Student: Here are a target, a DinB-like domain-containing protein, and a starting minibinder of 88 residues.

Target sequence: MEYLLNITRQTRENFIRLIENSTVEELNEIPAGFNNNIIWNFAHIVASQQGLCYRLANVPLVVEKQYILPYTKGTRPEKFIGAEEINTIKELMRSTITQLEQDLDSDKFTAYHTFKTDYGVEIKSTQEAVQFFVVHDALHYGIASAIKKVINNNK

Starting design: QSAFVYKALERKGYELNEKAYQFLDAMQDFLNLLLDSGKTELNEEIRDDFELHLGLYAPEDGTYTPKDADEYWEQFSYAFREAVRRRR

Structure prediction before any mutation:
Amino acid sequence: MEYLLNITRQTRENFIRLIENSTVEELNEIPAGFNNNIIWNFAHIVASQQGLCYRLANVPLVVEKQYILPYTKGTRPEKFIGAEEINTIKELMRSTITQLEQDLDSDKFTAYHTFKTDYGVEIKSTQEAVQFFVVHDALHYGIASAIKKVINNNK
Amino acid sequence: QSAFVYKALERKGYELNEKAYQFLDAMQDFLNLLLDSGKTELNEEIRDDFELHLGLYAPEDGTYTPKDADEYWEQFSYAFREAVRRRR
């Protein structure tokens, strides 16, 4: 477990660097061929972690709904996201891993709604959800990196 | 498993479209969670949990919208109230 959390911490730090090396306009751009932008993918991994680790375990979320519901699977960017909200999401990228680590050491996670991901694997516990979202975080960081390359190529 | 929610909505006269059918099992699972937790009333927090729960089952093609969520919440709310009434 500890190694998996270290991997996804590093993914999130790499993603934060991508955010910090981009203008607010670039973070909000939806380039041709994509249905979303860098900032949506960034927020989406926070929202997905809350869904997979907390919602499916019937444990109260630790993130406010305004940073969850606009970024769930199936959504698209509907408004421009400004610097203040971007900074809040950066804080959540770190704090939600720290909070999850604390919660995993508690007795909070006693039940789980078995869930088959669109990726094709079944998740039967919060431990399996953590293993899955390590891959999911990296996937969305990769998508955001591709978006950034397209944006740079169009300059 | 989705039989109660489906039957309650059908009896009420809701016309279920292709999207609604894909969420019936998710609605039934969430209904069971609430009933097992002893819930007899709905509130804004439960609505937010419902929207997130259904979002986990949304297709990746970006077709799930806030309007869809409102419609599904209305349908779920009816089924939930029927389930609570029948437990008395």
């Amino acid at each position: 477990m500890e190694y998996l959390l270290n991997i996804t911490r590093q993914t999130r730090e790499n993603f934060i660097r991508l955010i910090e090396n981009s203008t607010v306009e670039e973070l909000n751009e939806i380039p041709a061929g994509f249905n979303n932008n860098i900032i949506w993918n960034f927020a989406h991994i926070v929202a997905s972690q809350q869904g997979l680790c907390y919602r499916l375990a019937n444990v109260p979320l630790v993130v406010e709904k305004q940073y969850i519901l606009p970024y769930t699977k199936g959504t698209r960017p509907e408004k421009f996201i400004g610097a203040e909200e971007i900074n809040t999401i950066k804080e959540l990228m770190r704090s939600t891993i720290t909070q999850l680590e604390q919660d995993l050491d508690s007795d909070k996670f006693t039940a789980y709604h078995t869930f088959k991901t669109d990726y094709g694997v079944e998740i039967k516990s919060t431990q399996e959800a953590v293993q899955f979202f390590v891959v999911h975080d990296a996937l969305h960081y990769g998508i955001a990196s591709a978006i950034k390359k397209v944006i740079n190529n169009n300059k | 498993q989705s039989a109660f929610v489906y039957k309650a909505l059908e009896r009420k006269g809701y016309e279920l479209n292709e999207k609604a059918y894909q969420f019936l099992d998710a609605m039934q699972d969430f209904l069971n969670l609430l009933l097992d937790s002893g819930k007899t009333e709905l509130n804004e927090e439960i609505r937010d949990d419902f929207e997130l729960h259904l979002g986990l089952y949304a297709p990746e093609d970006g077709t799930y919208t806030p309007k869809d969520a409102d419609e599904y919440w209305e349908q779920f709310s009816y089924a939930f109230r029927e389930a609570v009434r029948r437990r008395r």

How does this design sit on the target?

Tutor: All structures and binding effects here are computed, not measured. The binder docks mainly through helix 3. Its L52 rests against target G51, R55, L61 and I68, and its L56 against target G51, L56 and F115. Binder E44 and D48 form salt bridges with target K65, and binder D49 with target R55. From helix 2, binder D29 touches target H113.

Student: What does the binder mutant E44→P/E51→R do?

Tutor: It is predicted to be neutral, so the starting design remains the parent sequence. P44 gives up the salt bridge to target K65, while R51 lies against target L69 as the glutamate does. That bridge seems dispensable, perhaps because binder D48 also pairs with the lysine.

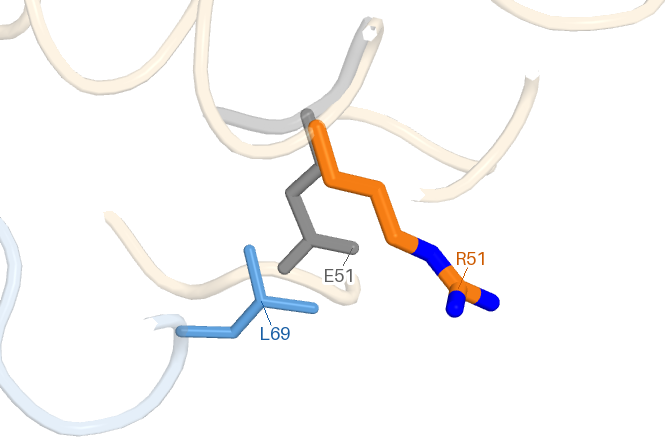
E51→R beside target L69, with the old side chain gray, the new one orange and target residues blue. Dashes in these pictures mark polar contacts in a single prediction; the discussion ignores those that don't recur across predictions.

Student: And L52→D/T63→S?

Tutor: This mutant is predicted to bind more weakly. Its placement is uncertain, so only the old contacts guide us. Binder T63, in a loop, merely grazes target G74, whereas L52 sits against nonpolar target L61 and I68. Burying a charge there is the likelier problem, though the mutations are not separated.

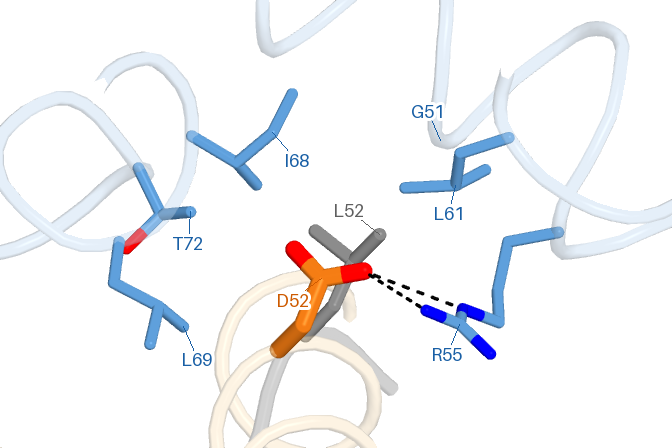
Binder L52→D with target G51, R55, L61, I68, L69 and T72.

Student: What about L56→H alone?

Tutor: It is predicted to be deleterious, and no reliable binding mode emerges. The binder's leucine fits against target G51, L56 and F115, with a backbone hydrogen bond to target K73. A polar ring probably suits that greasy patch poorly.

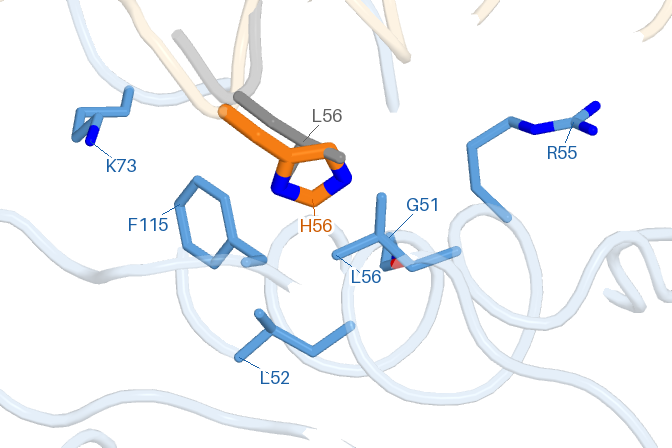
Binder L56→H with target G51, L52, R55, L56, K73 and F115.

Student: How does L33→K/P59→T fare?

Tutor: The predicted effect is neutral, and neither mutation is kept. Binder L33, on helix 2, only brushes target R55, N58 and H113; lysine settles against N58, while T59 in the loop loses proline's faint touch on target G74. New polar links to target K116 appear elsewhere, but helix 3 loses some packing, so the changes may cancel.

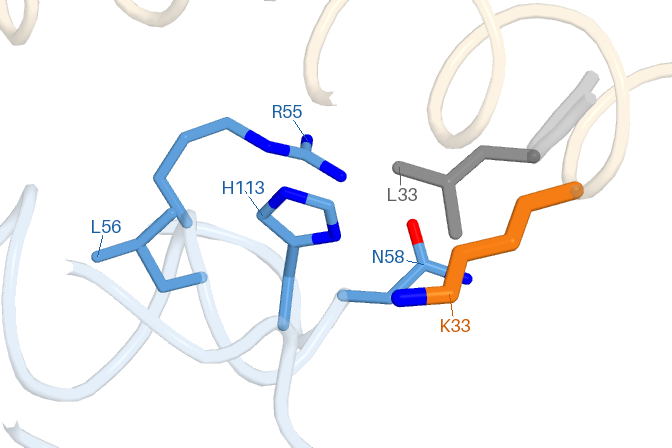
L33→K near target R55, L56, N58 and H113.

Student: What happens with D49→Y?

Tutor: Binding is predicted to be weaker, and the mutant has no dependable docked structure. In the parent sequence, this helix 3 aspartate forms a salt bridge to target R55. Tyrosine is uncharged and much larger, so lost charge pairing, added bulk or both may be responsible.

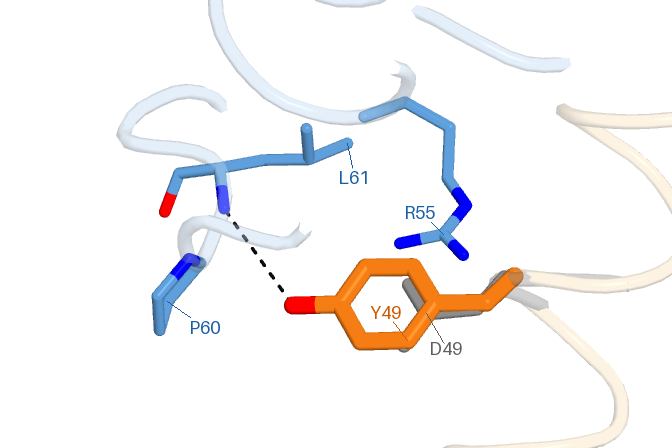
D49→Y with target R55, P60 and L61.

Student: What is the effect of L33→M?

Tutor: That mutation is predicted to be beneficial, and the mutant becomes the parent sequence. Where leucine hardly reaches, methionine packs against target N58 and H113 and gains a backbone hydrogen bond to N58. Its longer, flexible chain plausibly spans the gap without bringing lysine's charge.

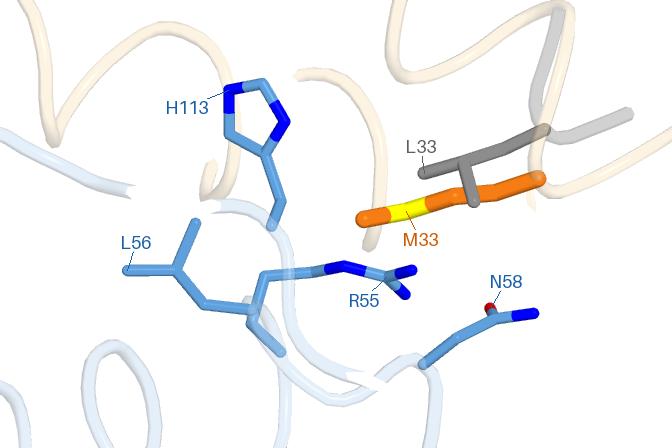
L33→M near target R55, L56, N58 and H113.

Student: And D29→S/E60→D?

Tutor: The pair is predicted to be beneficial, and both are kept. S29 still touches target H113, though without the hydrogen bond that aspartate makes in the parent sequence. Binder E60, in the loop, lies close to target D118, another negative charge; the shorter D60 rests against target K73 instead. Reduced repulsion may help, but neither mutation can take sole credit.

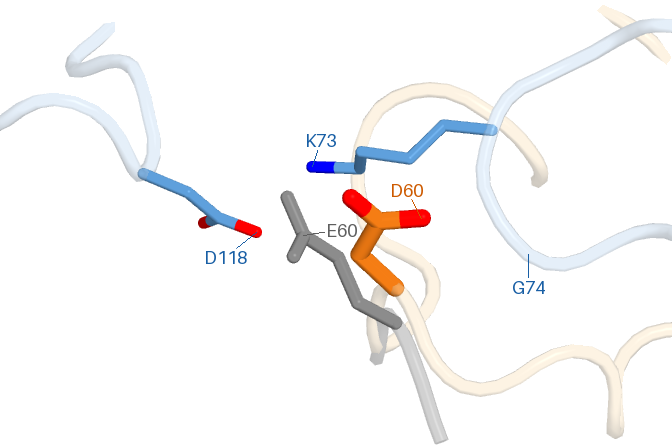
E60→D with target K73, G74 and D118.

Student: What does H53→Q do?

Tutor: It is predicted to be strongly deleterious. At this helix 3 position, glutamine keeps histidine's hydrogen bond and packing with target R55, so the local contacts do not explain it. Elsewhere, salt bridges form to target K116 and D118, but binder M33 loses its contacts with target L56 and H113 and its hydrogen bond to N58. Histidine may help hold helix 2 in position.

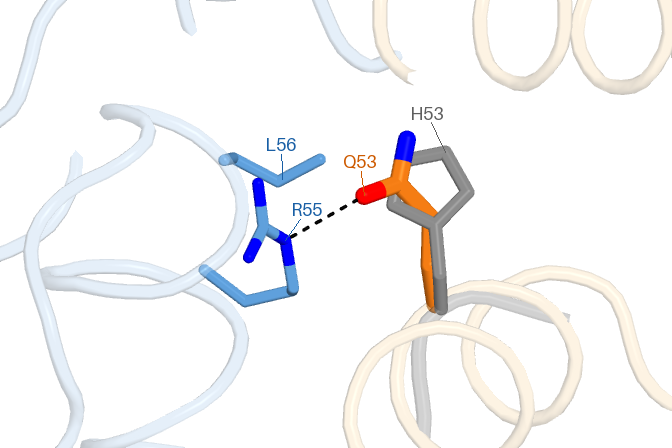
H53→Q beside target R55 and L56.

Student: How about E51→Y/Y64→P?

Tutor: This mutant is predicted to bind much more weakly. Y51 only skims target L69, where glutamate packs. P64 loses tyrosine's packing and backbone hydrogen bond with target G74, and binder D60 approaches target D118. Proline has no amide hydrogen and restricts the backbone, so it may distort the binder's loop, although Y51 could contribute.

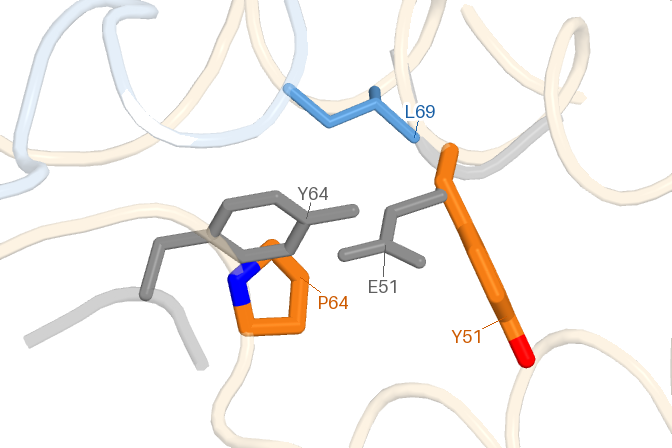
Y64→P and E51→Y with target L69, the old binder overlaid on the new pose.

Student: And H53→Y/Y57→N?

Tutor: A strongly deleterious effect is predicted, with no trustworthy pose. In the parent sequence, H53 hydrogen-bonds to target R55, while Y57, a turn further along helix 3, hydrogen-bonds to target H113 and leans on F115. A larger ring at 53 might crowd the interface, and asparagine at 57 might fall short of its partners.

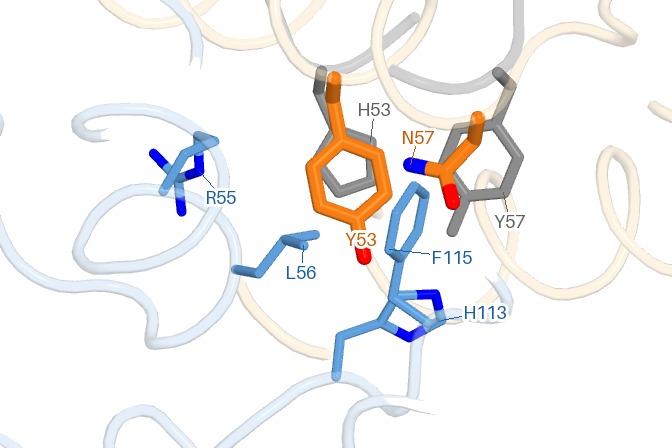
H53→Y and Y57→N with target R55, L56, H113 and F115.

Student: What comes of M33→F/L56→M?

Tutor: It is predicted to bind more weakly. F33 retains methionine's contacts, and binder M56 retains leucine's while adding target L52 and R55. The contacts offer no explanation; touching more residues need not mean fitting better.

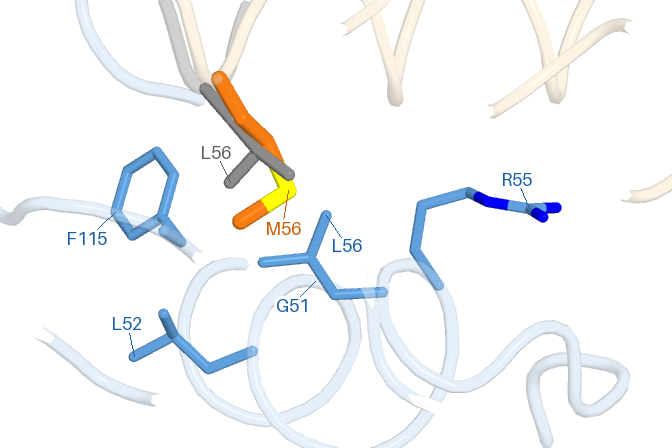
Binder L56→M with target G51, L52, R55, L56 and F115.

Student: What about L52→Y/A58→I?

Tutor: That pair is predicted to be strongly deleterious, and the binder cannot be placed with confidence. Tyrosine may be too large for leucine's niche between target G51, R55, L61 and I68. Alternatively, branched isoleucine may disturb the loop where binder A58 makes a backbone hydrogen bond to target K73.

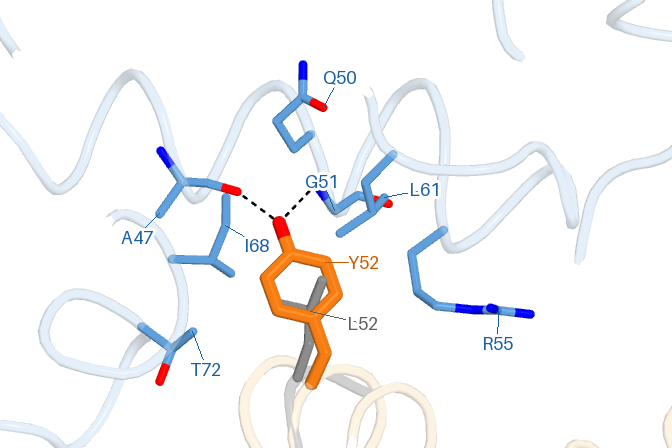
Binder L52→Y with target A47, Q50, G51, R55, L61, I68 and T72.

Student: And E51→R/L52→I?

Tutor: This mutant is predicted to bind more tightly and becomes the parent sequence. Compared with leucine, I52 keeps target R55, L61 and I68, leaves G51, and gains K65 and L69. Binder R51 and D48 ease away from target L69 as binder P66 meets it. Binder D60 also nears target D118, apparently a tolerable approach. Since E51→R appears earlier in a pair predicted to be neutral, isoleucine's fit is the likelier cause, but it is not isolated.

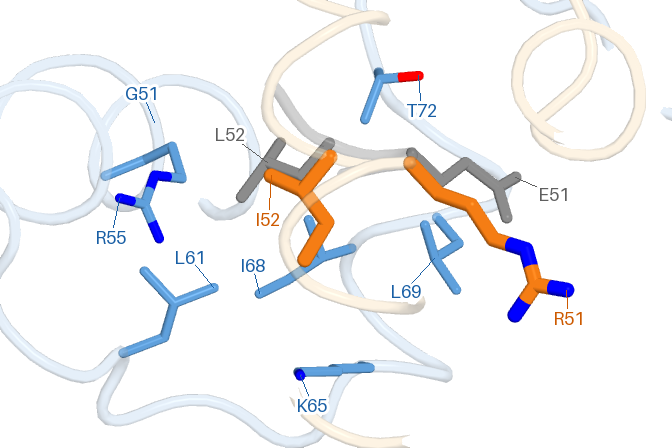
Binder L52→I and E51→R with target G51, R55, L61, K65, I68, L69 and T72.

Student: How does F23→Y/Y64→L compare?

Tutor: It is predicted to be deleterious. Neither residue at binder position 23, on helix 2, steadily touches the target, and L64 preserves tyrosine's contacts with target G74. The effect may be indirect: binder F30 loses its packing on target R55, and the hydrogen bonds from binder H53 and M33 to target R55 and N58 disappear.

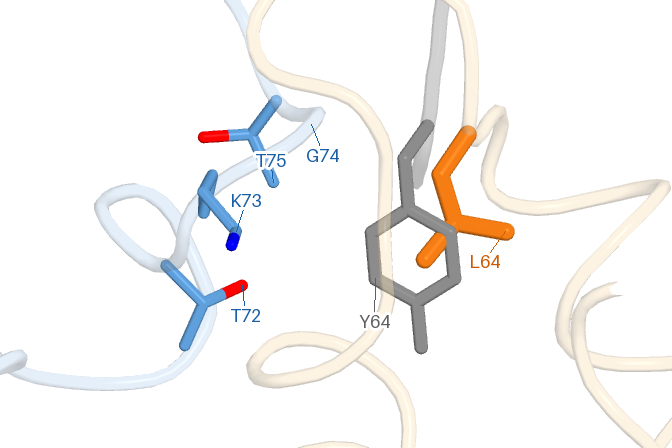
Y64→L with target T72, K73, G74 and T75.

Student: And Q1→G/H53→Q?

Tutor: It is predicted to bind far more weakly. Binder position 1 has no lasting target contact either way, and Q53 keeps the hydrogen bond to target R55 while adding contact with target L56. Binder M33 again loses its hydrogen bond to target N58, and binder F30 and L56 slip off target R55. The result for H53→Q alone points to glutamine at 53 as the likely cause.

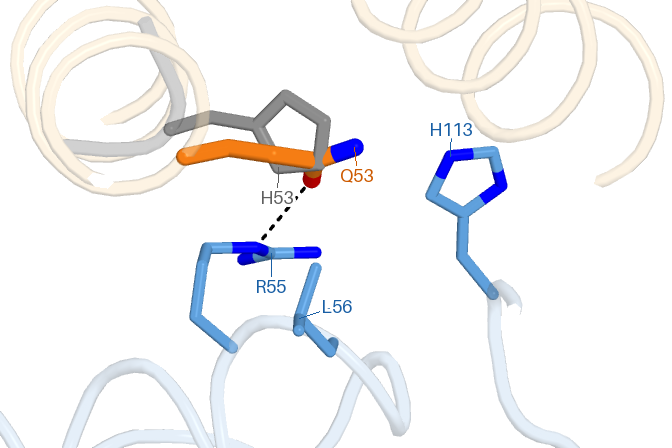
H53→Q with target R55, L56 and H113.

Student: Which design is best overall?

Tutor: The one carrying D29→S/L33→M/E51→R/L52→I/E60→D. It is predicted to bind much more tightly than the start, with a confidently modelled interface.

Its sequence: QSAFVYKALERKGYELNEKAYQFLDAMQSFLNMLLDSGKTELNEEIRDDFRIHLGLYAPDDGTYTPKDADEYWEQFSYAFREAVRRRR

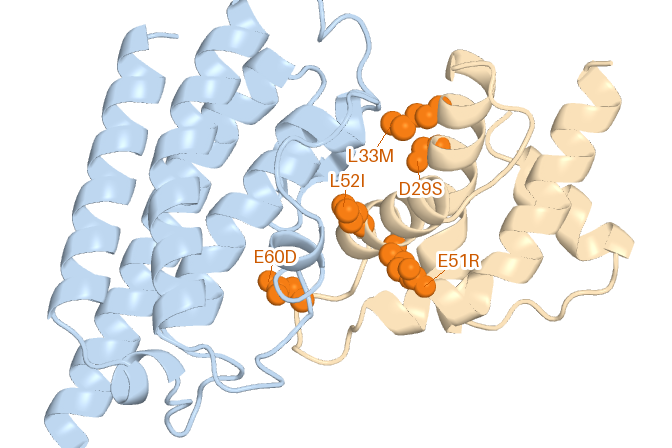
The final complex, with the target pale blue, the binder pale orange and side chains differing from the start as orange spheres.

Student: What does this target want from a binder?

Tutor: The predictions favor medium-sized aliphatic side chains on binder helix 3: isoleucine at 52 against target L61, I68 and L69, and leucine at 56 against target L56 and F115. They favor aspartate at binder 49 and histidine at 53 to engage target R55, and methionine at binder 33 to reach target N58 and H113. Binder Y57 meets target H113 and F115, and the following loop makes backbone hydrogen bonds with target K73 and G74.

Predictions for single mutants argue against tyrosine at binder 49, glutamine at 53 and histidine at 56. Less directly, those for paired mutations suggest avoiding a negative charge or large ring at 52 and proline at 64.